# Designing a minibinder against an HPt domain-containing protein

The target is an HPt domain-containing protein from unclassified Marinomonas.

Target sequence: MSELIDKKAITLLISQLGLAMVTEVVEAFVPDAQQNVLFLQTHWQMDQGKALRIKSHSLKSSSANIGFKQLSSLAKKLEECCLSNSEHEFNKHREELDELSQVLEASINELALMGLAQRKL

Starting binder, the first current lead: NLSARKERKIEELYREFDELSRKYNERFSIELFRMRVLLRQFEEMIEDVDDEDELDDYFAFFRFLLRIFRRFMRRFAASPGDDDEIERALR

In silico complex, binder last:
């Protein structure tokens, strides 16, 4: 099973910035991630490939830096196929695309149990 | 070219940080010290980065951190007990 949260990464941020600041960082990241997930899920069409790559790359990078490990992994798979010229390859990771919202929400809930996020419904 | 771009972007980050430091040093000296240490570590880390996309990602992340740092300072620079702009969920 893939780990939802990279606890080493987030523990390092806490050691460098303090708990209050990391909570602010997570709080700011979540709405941006939700927006990127929504864009990817609602605009997943081959003629949108360039925009899809920008959004998937941004989600992958920001997720990795903050320790949203599973979310970053899913975004990476989407980034790898979003410029494909073949419909088969473009939709290779459809299951991962459909899972983005659930993985993001599960990741937020895990951080909330650690005192670093508020649970959103 | 890549090295010059790194130097220019690092200088911009330090200018932004110095502006925050002058404004908030009296109340947030510990937080500013931590951020300065992190910025120095970041500068050392990117010396070894030779991939342009990876470099852009690191700068984007650090600018994001500075933005949140500025927001944090602004929120908590108000008088203790002034809650009109800030929720105290973190207390």
């Amino acid at each position: 099973m893939s780990e939802l949260i990279d606890k080493k990464a987030i523990t390092l941020l806490i050691s460098q910035l303090g708990l209050a600041m990391v909570t602010e960082v997570v709080e700011a990241f979540v709405p941006d991630a939700q927006q990127n997930v929504l864009f990817l899920q609602t605009h997943w069409q081959m003629d949108q490939g360039k925009a899809l790559r920008i959004k998937s790359h941004s989600l992958k990078s920001s997720s990795a830096n903050i320790g949203f490990k599973q979310l970053s992994s899913l975004a990476k798979k989407l980034e790898e196929c979003c410029l494909s010229n073949s419909e088969h390859e473009f939709n290779k990771h459809r299951e991962e695309l459909d899972e983005l919202s659930q993985v993001l929400e599960a990741s937020i809930n895990e951080l909330a149990l650690m005192g670093l996020a508020q649970r959103k419904l | 070219n890549l090295s010059a771009r790194k130097e220019r972007k690092i200088e911009e980050l330090y200018r932004e940080f110095d502006e925050l430091s002058r404004k908030y040093n009296e109340r947030f000296s510990i937080e500013l010290f931590r951020m300065r240490v992190l910025l120095r570590q970041f500068e050392e880390m990117i010396e070894d980065v030779d991939d342009e996309d990876e470099l852009d990602d690191y700068f984007a992340f650090f600018r994001f951190l500075l933005r949140i740092f500025r927001r944090f300072m602004r929120r908590f620079a108000a008088s203790p007990g002034d809650d009109d702009e800030i929720e105290r969920a973190l207390r």

Every structure and every outcome below is computed, with the effect of each mutation inferred from a model's predicted interface and nothing measured in a laboratory.

## L38->S with Q41->H

Q: Does combining L38->S with Q41->H hurt the binder's predicted binding?

A: No, predicted binding is essentially unchanged, and the current lead stays as it is. Both residues sit on the binder's helix 1. L38 packs against the target's Q16 and L17, while S38, small and polar, only grazes them. Position 41 touches Q16 lightly before and after. Elsewhere, the binder's R71 loses its salt bridge with the target's E24, and I68 gains packing on M21. That gain may offset the losses, but the contacts don't settle it.

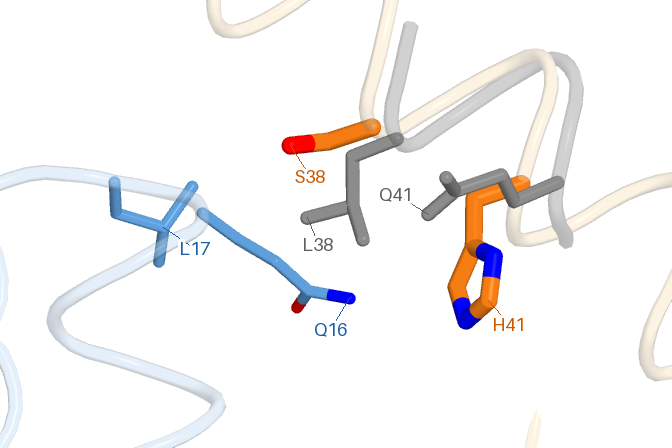
Close-up of L38->S and Q41->H near the target's Q16 and L17, with old side chains in gray, new ones in orange and target residues in blue. The close-ups each come from a single predicted structure, whose polar contacts are dashed; the text follows the consensus of the predictions, so the two can differ.

## D57->Q with L65->Y

Q: What happens to predicted affinity for the target when D57->Q and L65->Y are introduced into the binder?

A: Predicted affinity falls sharply, so neither mutation is kept. Both positions are on helix 2. In the current lead, D57 hydrogen-bonds to the target's H57 and packs on S61, and L65 packs on V25. In the variant, the model can't place either new side chain reliably. One likely factor is that glutamine lacks the negative charge aspartate offers a histidine, but the two mutations can't be separated.

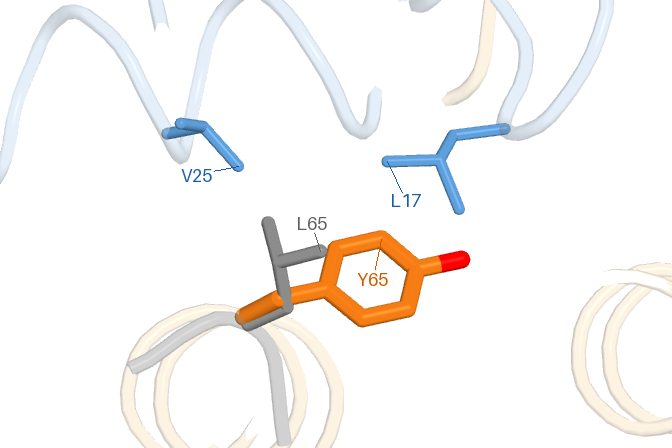
Close-up of L65->Y, laid onto the earlier design's pose, near the target's L17 and V25.

## R34->T with L38->I

Q: Could I trouble you to assess whether R34->T plus L38->I is predicted to make this a better or a worse binder?

A: A much worse binder, by prediction, and the current lead stands. On helix 1, R34 lightly touches the target's Q16, L17 and G18, and L38 packs on Q16 and L17. Neither replacement settles into a dependable position. Isoleucine is as greasy as leucine, so lost hydrophobicity is a poor explanation, and the contacts don't offer a better one.

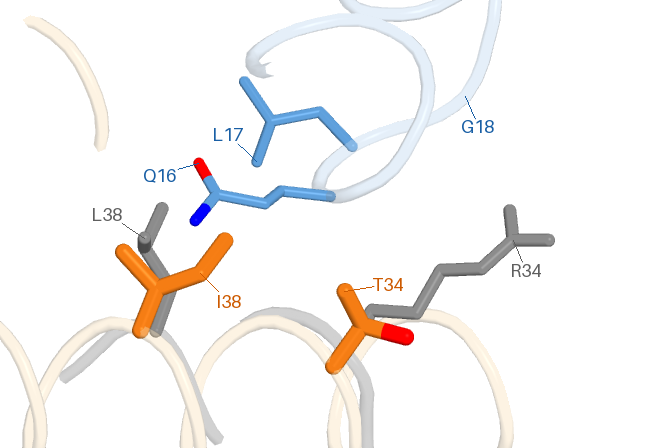
Close-up of R34->T and L38->I near the target's Q16, L17 and G18.

## D57->M with F64->Q

Q: Does pairing D57->M with F64->Q hurt the binder's predicted binding?

A: Yes, it is predicted to hurt binding badly, and both mutations are dropped. On helix 2, D57 has its hydrogen bond to the target's H57 and its packing on S61, while F64 packs on V25 and A28. The variant's contacts at both sites are too uncertain to read. The swap plausibly mismatches chemistry twice, with an uncharged methionine facing histidine and a polar glutamine facing nonpolar residues. Which matters more is unknown.

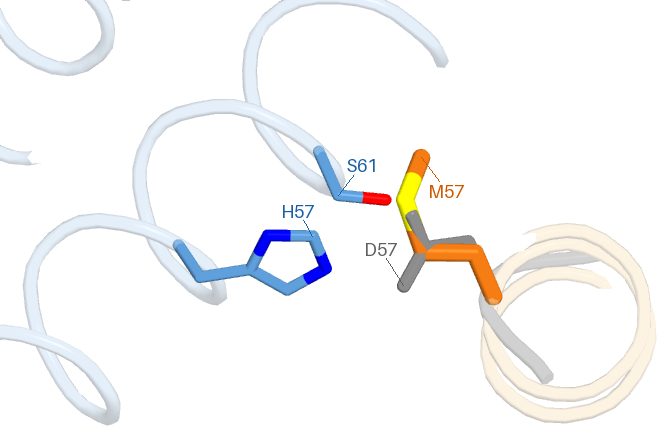
Close-up of D57->M, laid onto the earlier design's pose, near the target's H57 and S61.

## L38->I with F61->P

Q: What happens to predicted affinity when L38->I and F61->P are introduced together?

A: Predicted affinity falls sharply, leaving the current lead in place. L38, on helix 1, packs on the target's Q16 and L17; F61, on helix 2, packs on N65. Neither I38 nor P61 gets a trustworthy placement. Proline disrupts helices, so putting one within helix 2 is a reasonable suspect, although L38->I could also contribute.

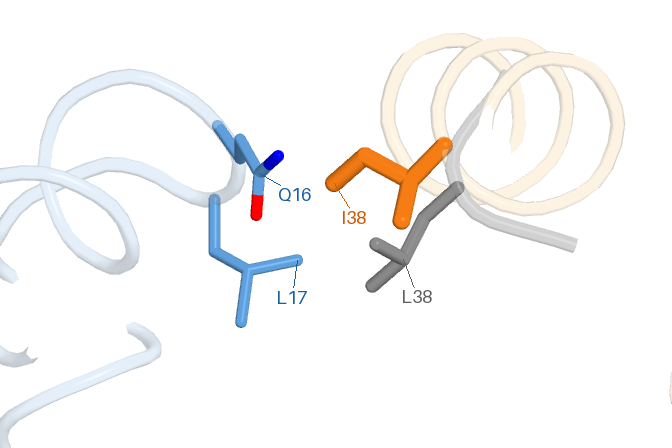
Close-up of L38->I near the target's Q16 and L17.

## F72->V with F76->M

Q: Could I trouble you to assess whether F72->V plus F76->M is predicted to give a better or a worse binder?

A: Neither; the variant is predicted to be comparable, and the current lead is retained. Both residues are on helix 2. F72 packs on the target's M21, and V72 still does, while also reaching E24. F76 makes only slight contact with E24, and M76 has no steady contact at all. Valine probably suffices at 72 because it remains nonpolar against M21.

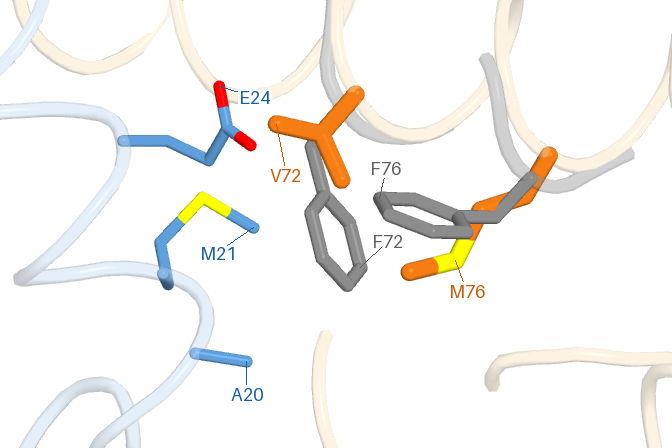
Close-up of F72->V and F76->M near the target's A20, M21 and E24.

## L38->V with F61->L

Q: Does the combination of L38->V and F61->L hurt predicted binding?

A: Yes, the predicted loss is large, and neither mutation is carried forward. From helix 1, L38 packs on the target's Q16 and L17; from helix 2, F61 packs on N65. The new side chains have no reliable position. Both stay nonpolar, so the loss of size, or of phenylalanine's aromatic ring, is a more plausible cause than polarity.

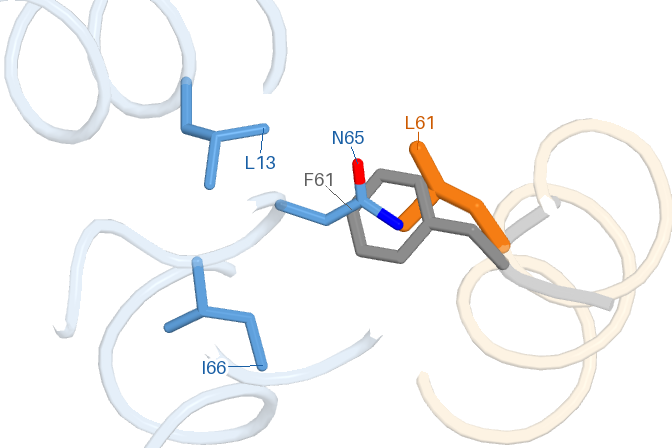
Close-up of F61->L, laid onto the earlier design's pose, near the target's L13, N65 and I66.

## Q41->D with I68->R

Q: What happens to predicted affinity for the target when Q41->D and I68->R are made in the binder?

A: Predicted affinity falls sharply, and the current lead remains. Q41, on helix 1, barely meets the target's Q16, whereas I68, on helix 2, packs on E24, V25 and A28. The variant's pose is too uncertain to show what replaces these contacts. Placing charged arginine against nonpolar V25 and A28 is a likely cost, even with acidic E24 nearby, but Q41->D isn't ruled out.

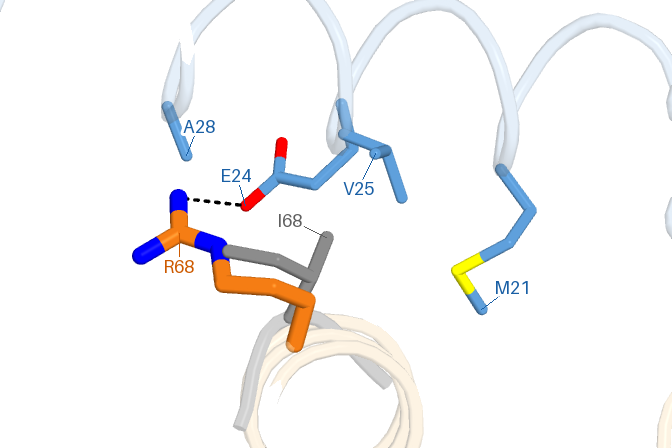
Close-up of I68->R near the target's M21, E24, V25 and A28.

## F69->M with D84->E

Q: Could I trouble you to assess whether F69->M plus D84->E is predicted to yield a better or a worse binder?

A: Neither; it is predicted to stay comparable, so the current lead doesn't change. F69 is on helix 2 and packs on the target's M21, as M69 does after it. Position 84, on helix 3, has no steady target contact with either acid. Methionine probably works here because it is another sizable nonpolar side chain.

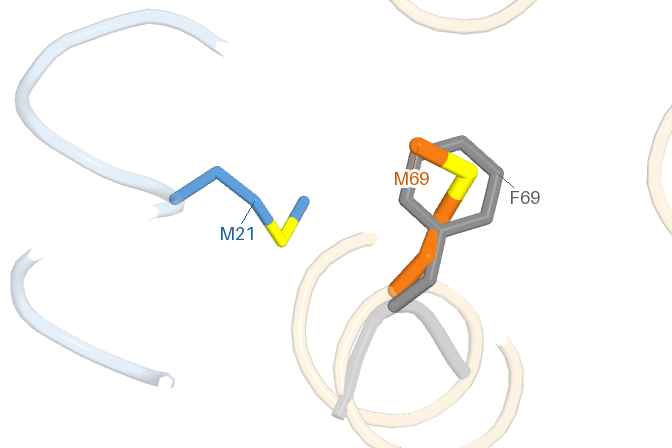
Close-up of F69->M near the target's M21.

## D53->E with F64->M

Q: Does introducing D53->E and F64->M hurt the binder's predicted binding?

A: Yes, predicted binding gets worse, and both mutations are set aside. On helix 2, D53 has no steady target contact, but E53 forms a salt bridge with the target's R53 and packs on H57, while lying near the like-charged E79. F64 packs on V25 and A28; M64 merely brushes V25. That lost packing may outweigh the new salt bridge, though the pair isn't separated.

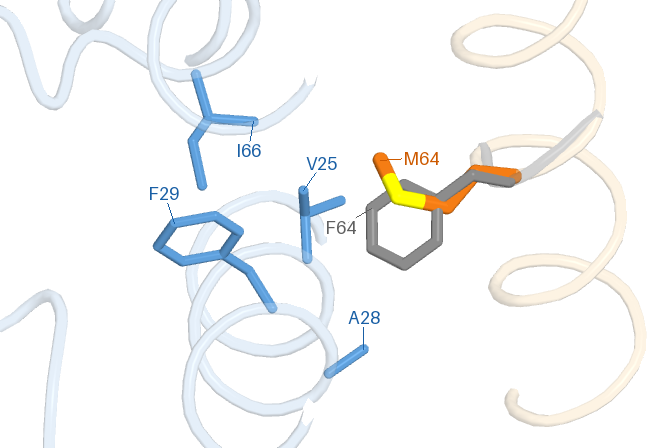
Close-up of F64->M near the target's V25, A28, F29 and I66.

## F69->Y with F72->Q

Q: What happens to predicted affinity when the binder takes on F69->Y and F72->Q?

A: Predicted affinity falls sharply, and the current lead holds. Both phenylalanines, on helix 2, pack on the target's M21. The model is unsure where their replacements go. Each mutation adds a polar group beside a nonpolar methionine, which may explain the loss, but the share due to each is unclear.

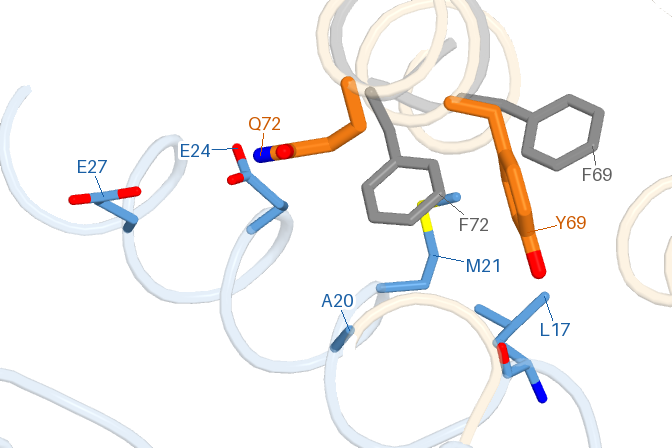
Close-up of F69->Y and F72->Q, laid onto the earlier design's pose, near the target's L17, A20, M21, E24 and E27.

## F61->L with A89->M

Q: Could I trouble you to assess whether F61->L plus A89->M is predicted to make a better or a worse binder?

A: A much worse binder, by prediction, so the current lead is unchanged. F61, on helix 2, packs on the target's N65, while A89, on helix 3, has no steady target contact. Neither new side chain is placed with confidence. Because A89 starts with so little to lose, suspicion falls on F61->L and its missing aromatic ring, without proof.

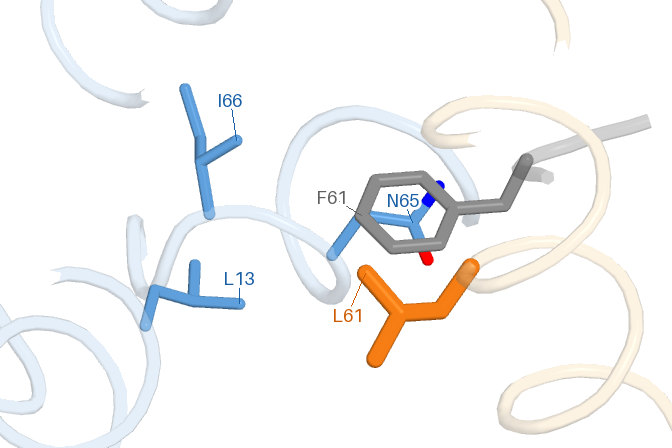
Close-up of F61->L near the target's L13, N65 and I66.

## F61->S with I68->R

Q: Does making F61->S and I68->R together hurt predicted binding?

A: Yes, predicted binding is worse, and neither mutation is kept. Both sites are on helix 2: F61 packs on the target's N65, and I68 on E24, V25 and A28. The replacements can't be located reliably. Serine gives up nearly all of phenylalanine's bulk and arginine brings charge to a largely nonpolar patch, so either could be responsible.

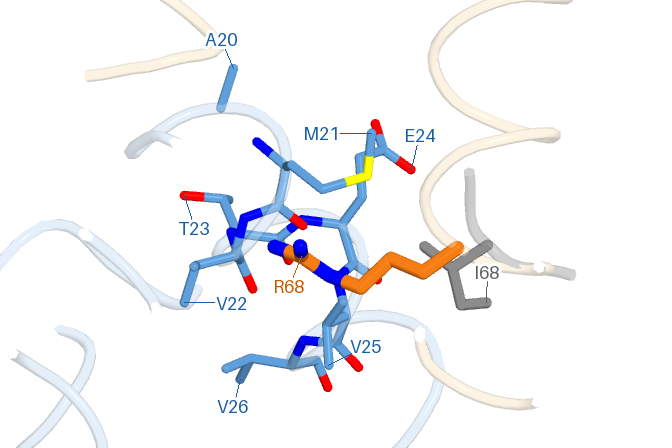
Close-up of I68->R, laid onto the earlier design's pose, near the target's A20, M21, V22, T23, E24, V25 and V26.

## M35->F with D53->E

Q: What happens to predicted affinity for the target when M35->F and D53->E are introduced?

A: Predicted affinity rises greatly, and this variant becomes the current lead, carrying both mutations forward. On helix 1, M35 scarcely touches the target's L17, while F35 packs on it. On helix 2, D53 lacks steady contact, but E53 forms a salt bridge with the target's R53 and packs on H57. I68 also gains packing on M21. Glutamate keeps aspartate's charge on a longer side chain, which may help it reach R53. The credit can't be divided between the two mutations.

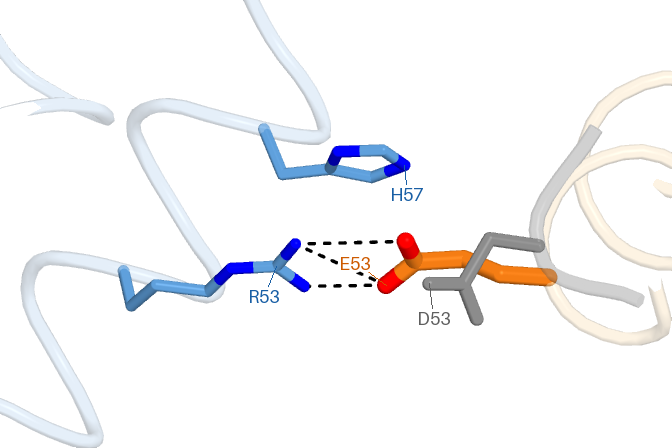
Close-up of D53->E near the target's R53 and H57.

## F69->M with R75->I

Q: Could I trouble you to assess whether F69->M plus R75->I is predicted to give a better or a worse binder?

A: A worse binder, by prediction, so the current lead keeps F69 and R75. Both are on helix 2. M69 packs on the target's M21 just as F69 does, but I75 loses the salt bridge R75 makes with E24, and I68 loses its packing on M21. Uncharged isoleucine can't pair with an acid, the likeliest reason. F69->M was also roughly neutral in the earlier lead, which points the same way.

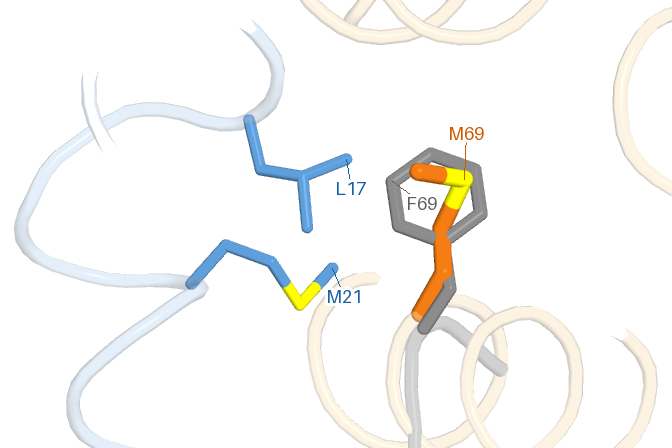
Close-up of F69->M near the target's L17 and M21.

## I68->V with F69->L

Q: Does swapping in I68->V and F69->L hurt the binder's predicted binding?

A: No, it is predicted to help, and the variant becomes the current lead with both mutations. On helix 2, V68 keeps I68's packing on the target's M21, E24 and V25 but gives up A28. L69 still packs on M21. Elsewhere, R34 now packs on L17, and R71 packs on A28 and hydrogen-bonds to the backbone of E24. Smaller nonpolar side chains evidently still suit this patch, though the contacts can't show which change matters most.

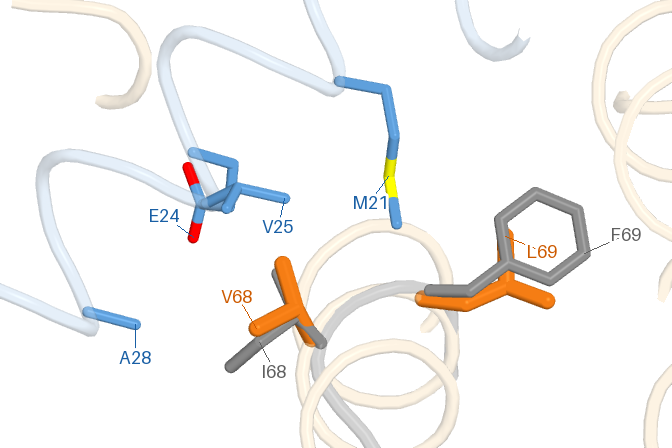
Close-up of I68->V and F69->L near the target's M21, E24, V25 and A28.

## F64->Y with R71->L

Q: What happens to predicted affinity when F64->Y and R71->L are introduced into the binder?

A: Predicted affinity falls sharply, and the current lead stays. On helix 2, Y64 keeps F64's packing on the target's V25, A28, F29 and I66 and adds hydrogen bonds to the backbone of V25 and F29. R71, however, has a salt bridge and a backbone hydrogen bond with E24 plus packing on A28, and L71 has no steady contact. Losing the positive charge opposite E24 is the likelier cause, though F64->Y isn't cleared.

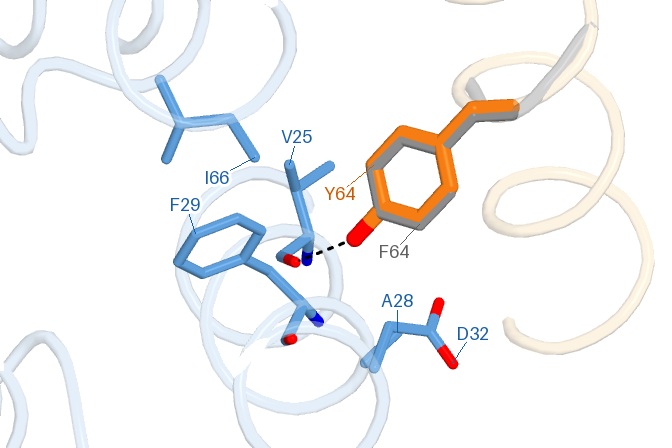
Close-up of F64->Y near the target's V25, A28, F29, D32 and I66.

## The final design

The best design overall carries M35->F, D53->E, I68->V and F69->L, and its predicted binding is far better than the starting binder's.

Final binder sequence: NLSARKERKIEELYREFDELSRKYNERFSIELFRFRVLLRQFEEMIEDVDDEEELDDYFAFFRFLLRVLRRFMRRFAASPGDDDEIERALR

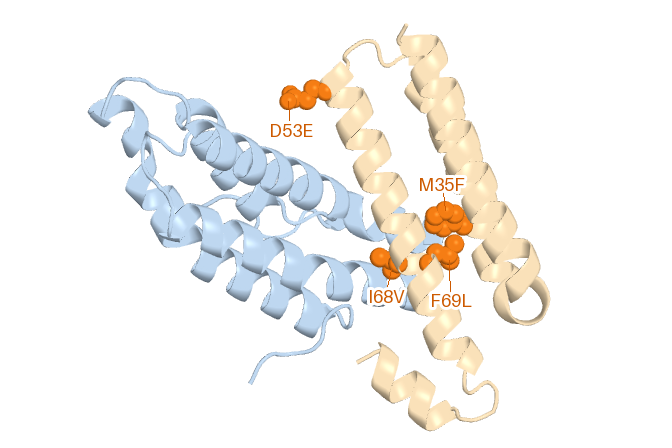
The whole final complex, with the target in pale blue, the binder in pale orange and the side chains that differ from the start as orange spheres.

## What this target wants from a binder

The predictions favor a nonpolar stripe along the binder's helix 2, facing the target's M21, V25 and A28. Position 68 favors a branched aliphatic side chain, and both variants with arginine there do worse. Position 69 accepts phenylalanine, methionine or leucine, and 72 accepts phenylalanine or valine; the variant adding polarity at both fails. Phenylalanine is the safest choice at 64 and 61, since every variant that changes either does worse, always alongside a second mutation.

Around that stripe, charge should be matched. Arginines at 71 and 75 suit the target's acidic E24, and glutamate at 53 suits its R53, provided the packing nearby survives. Aspartate at 57 is worth keeping opposite H57, although its replacements were never tested alone.

On helix 1, phenylalanine at 35 is favored against L17. Position 38 is harder to read: serine is tolerated, while isoleucine and valine appear only in failing pairs. Above all, avoid proline within helix 2, charge in the nonpolar stripe and the loss of arginines facing E24.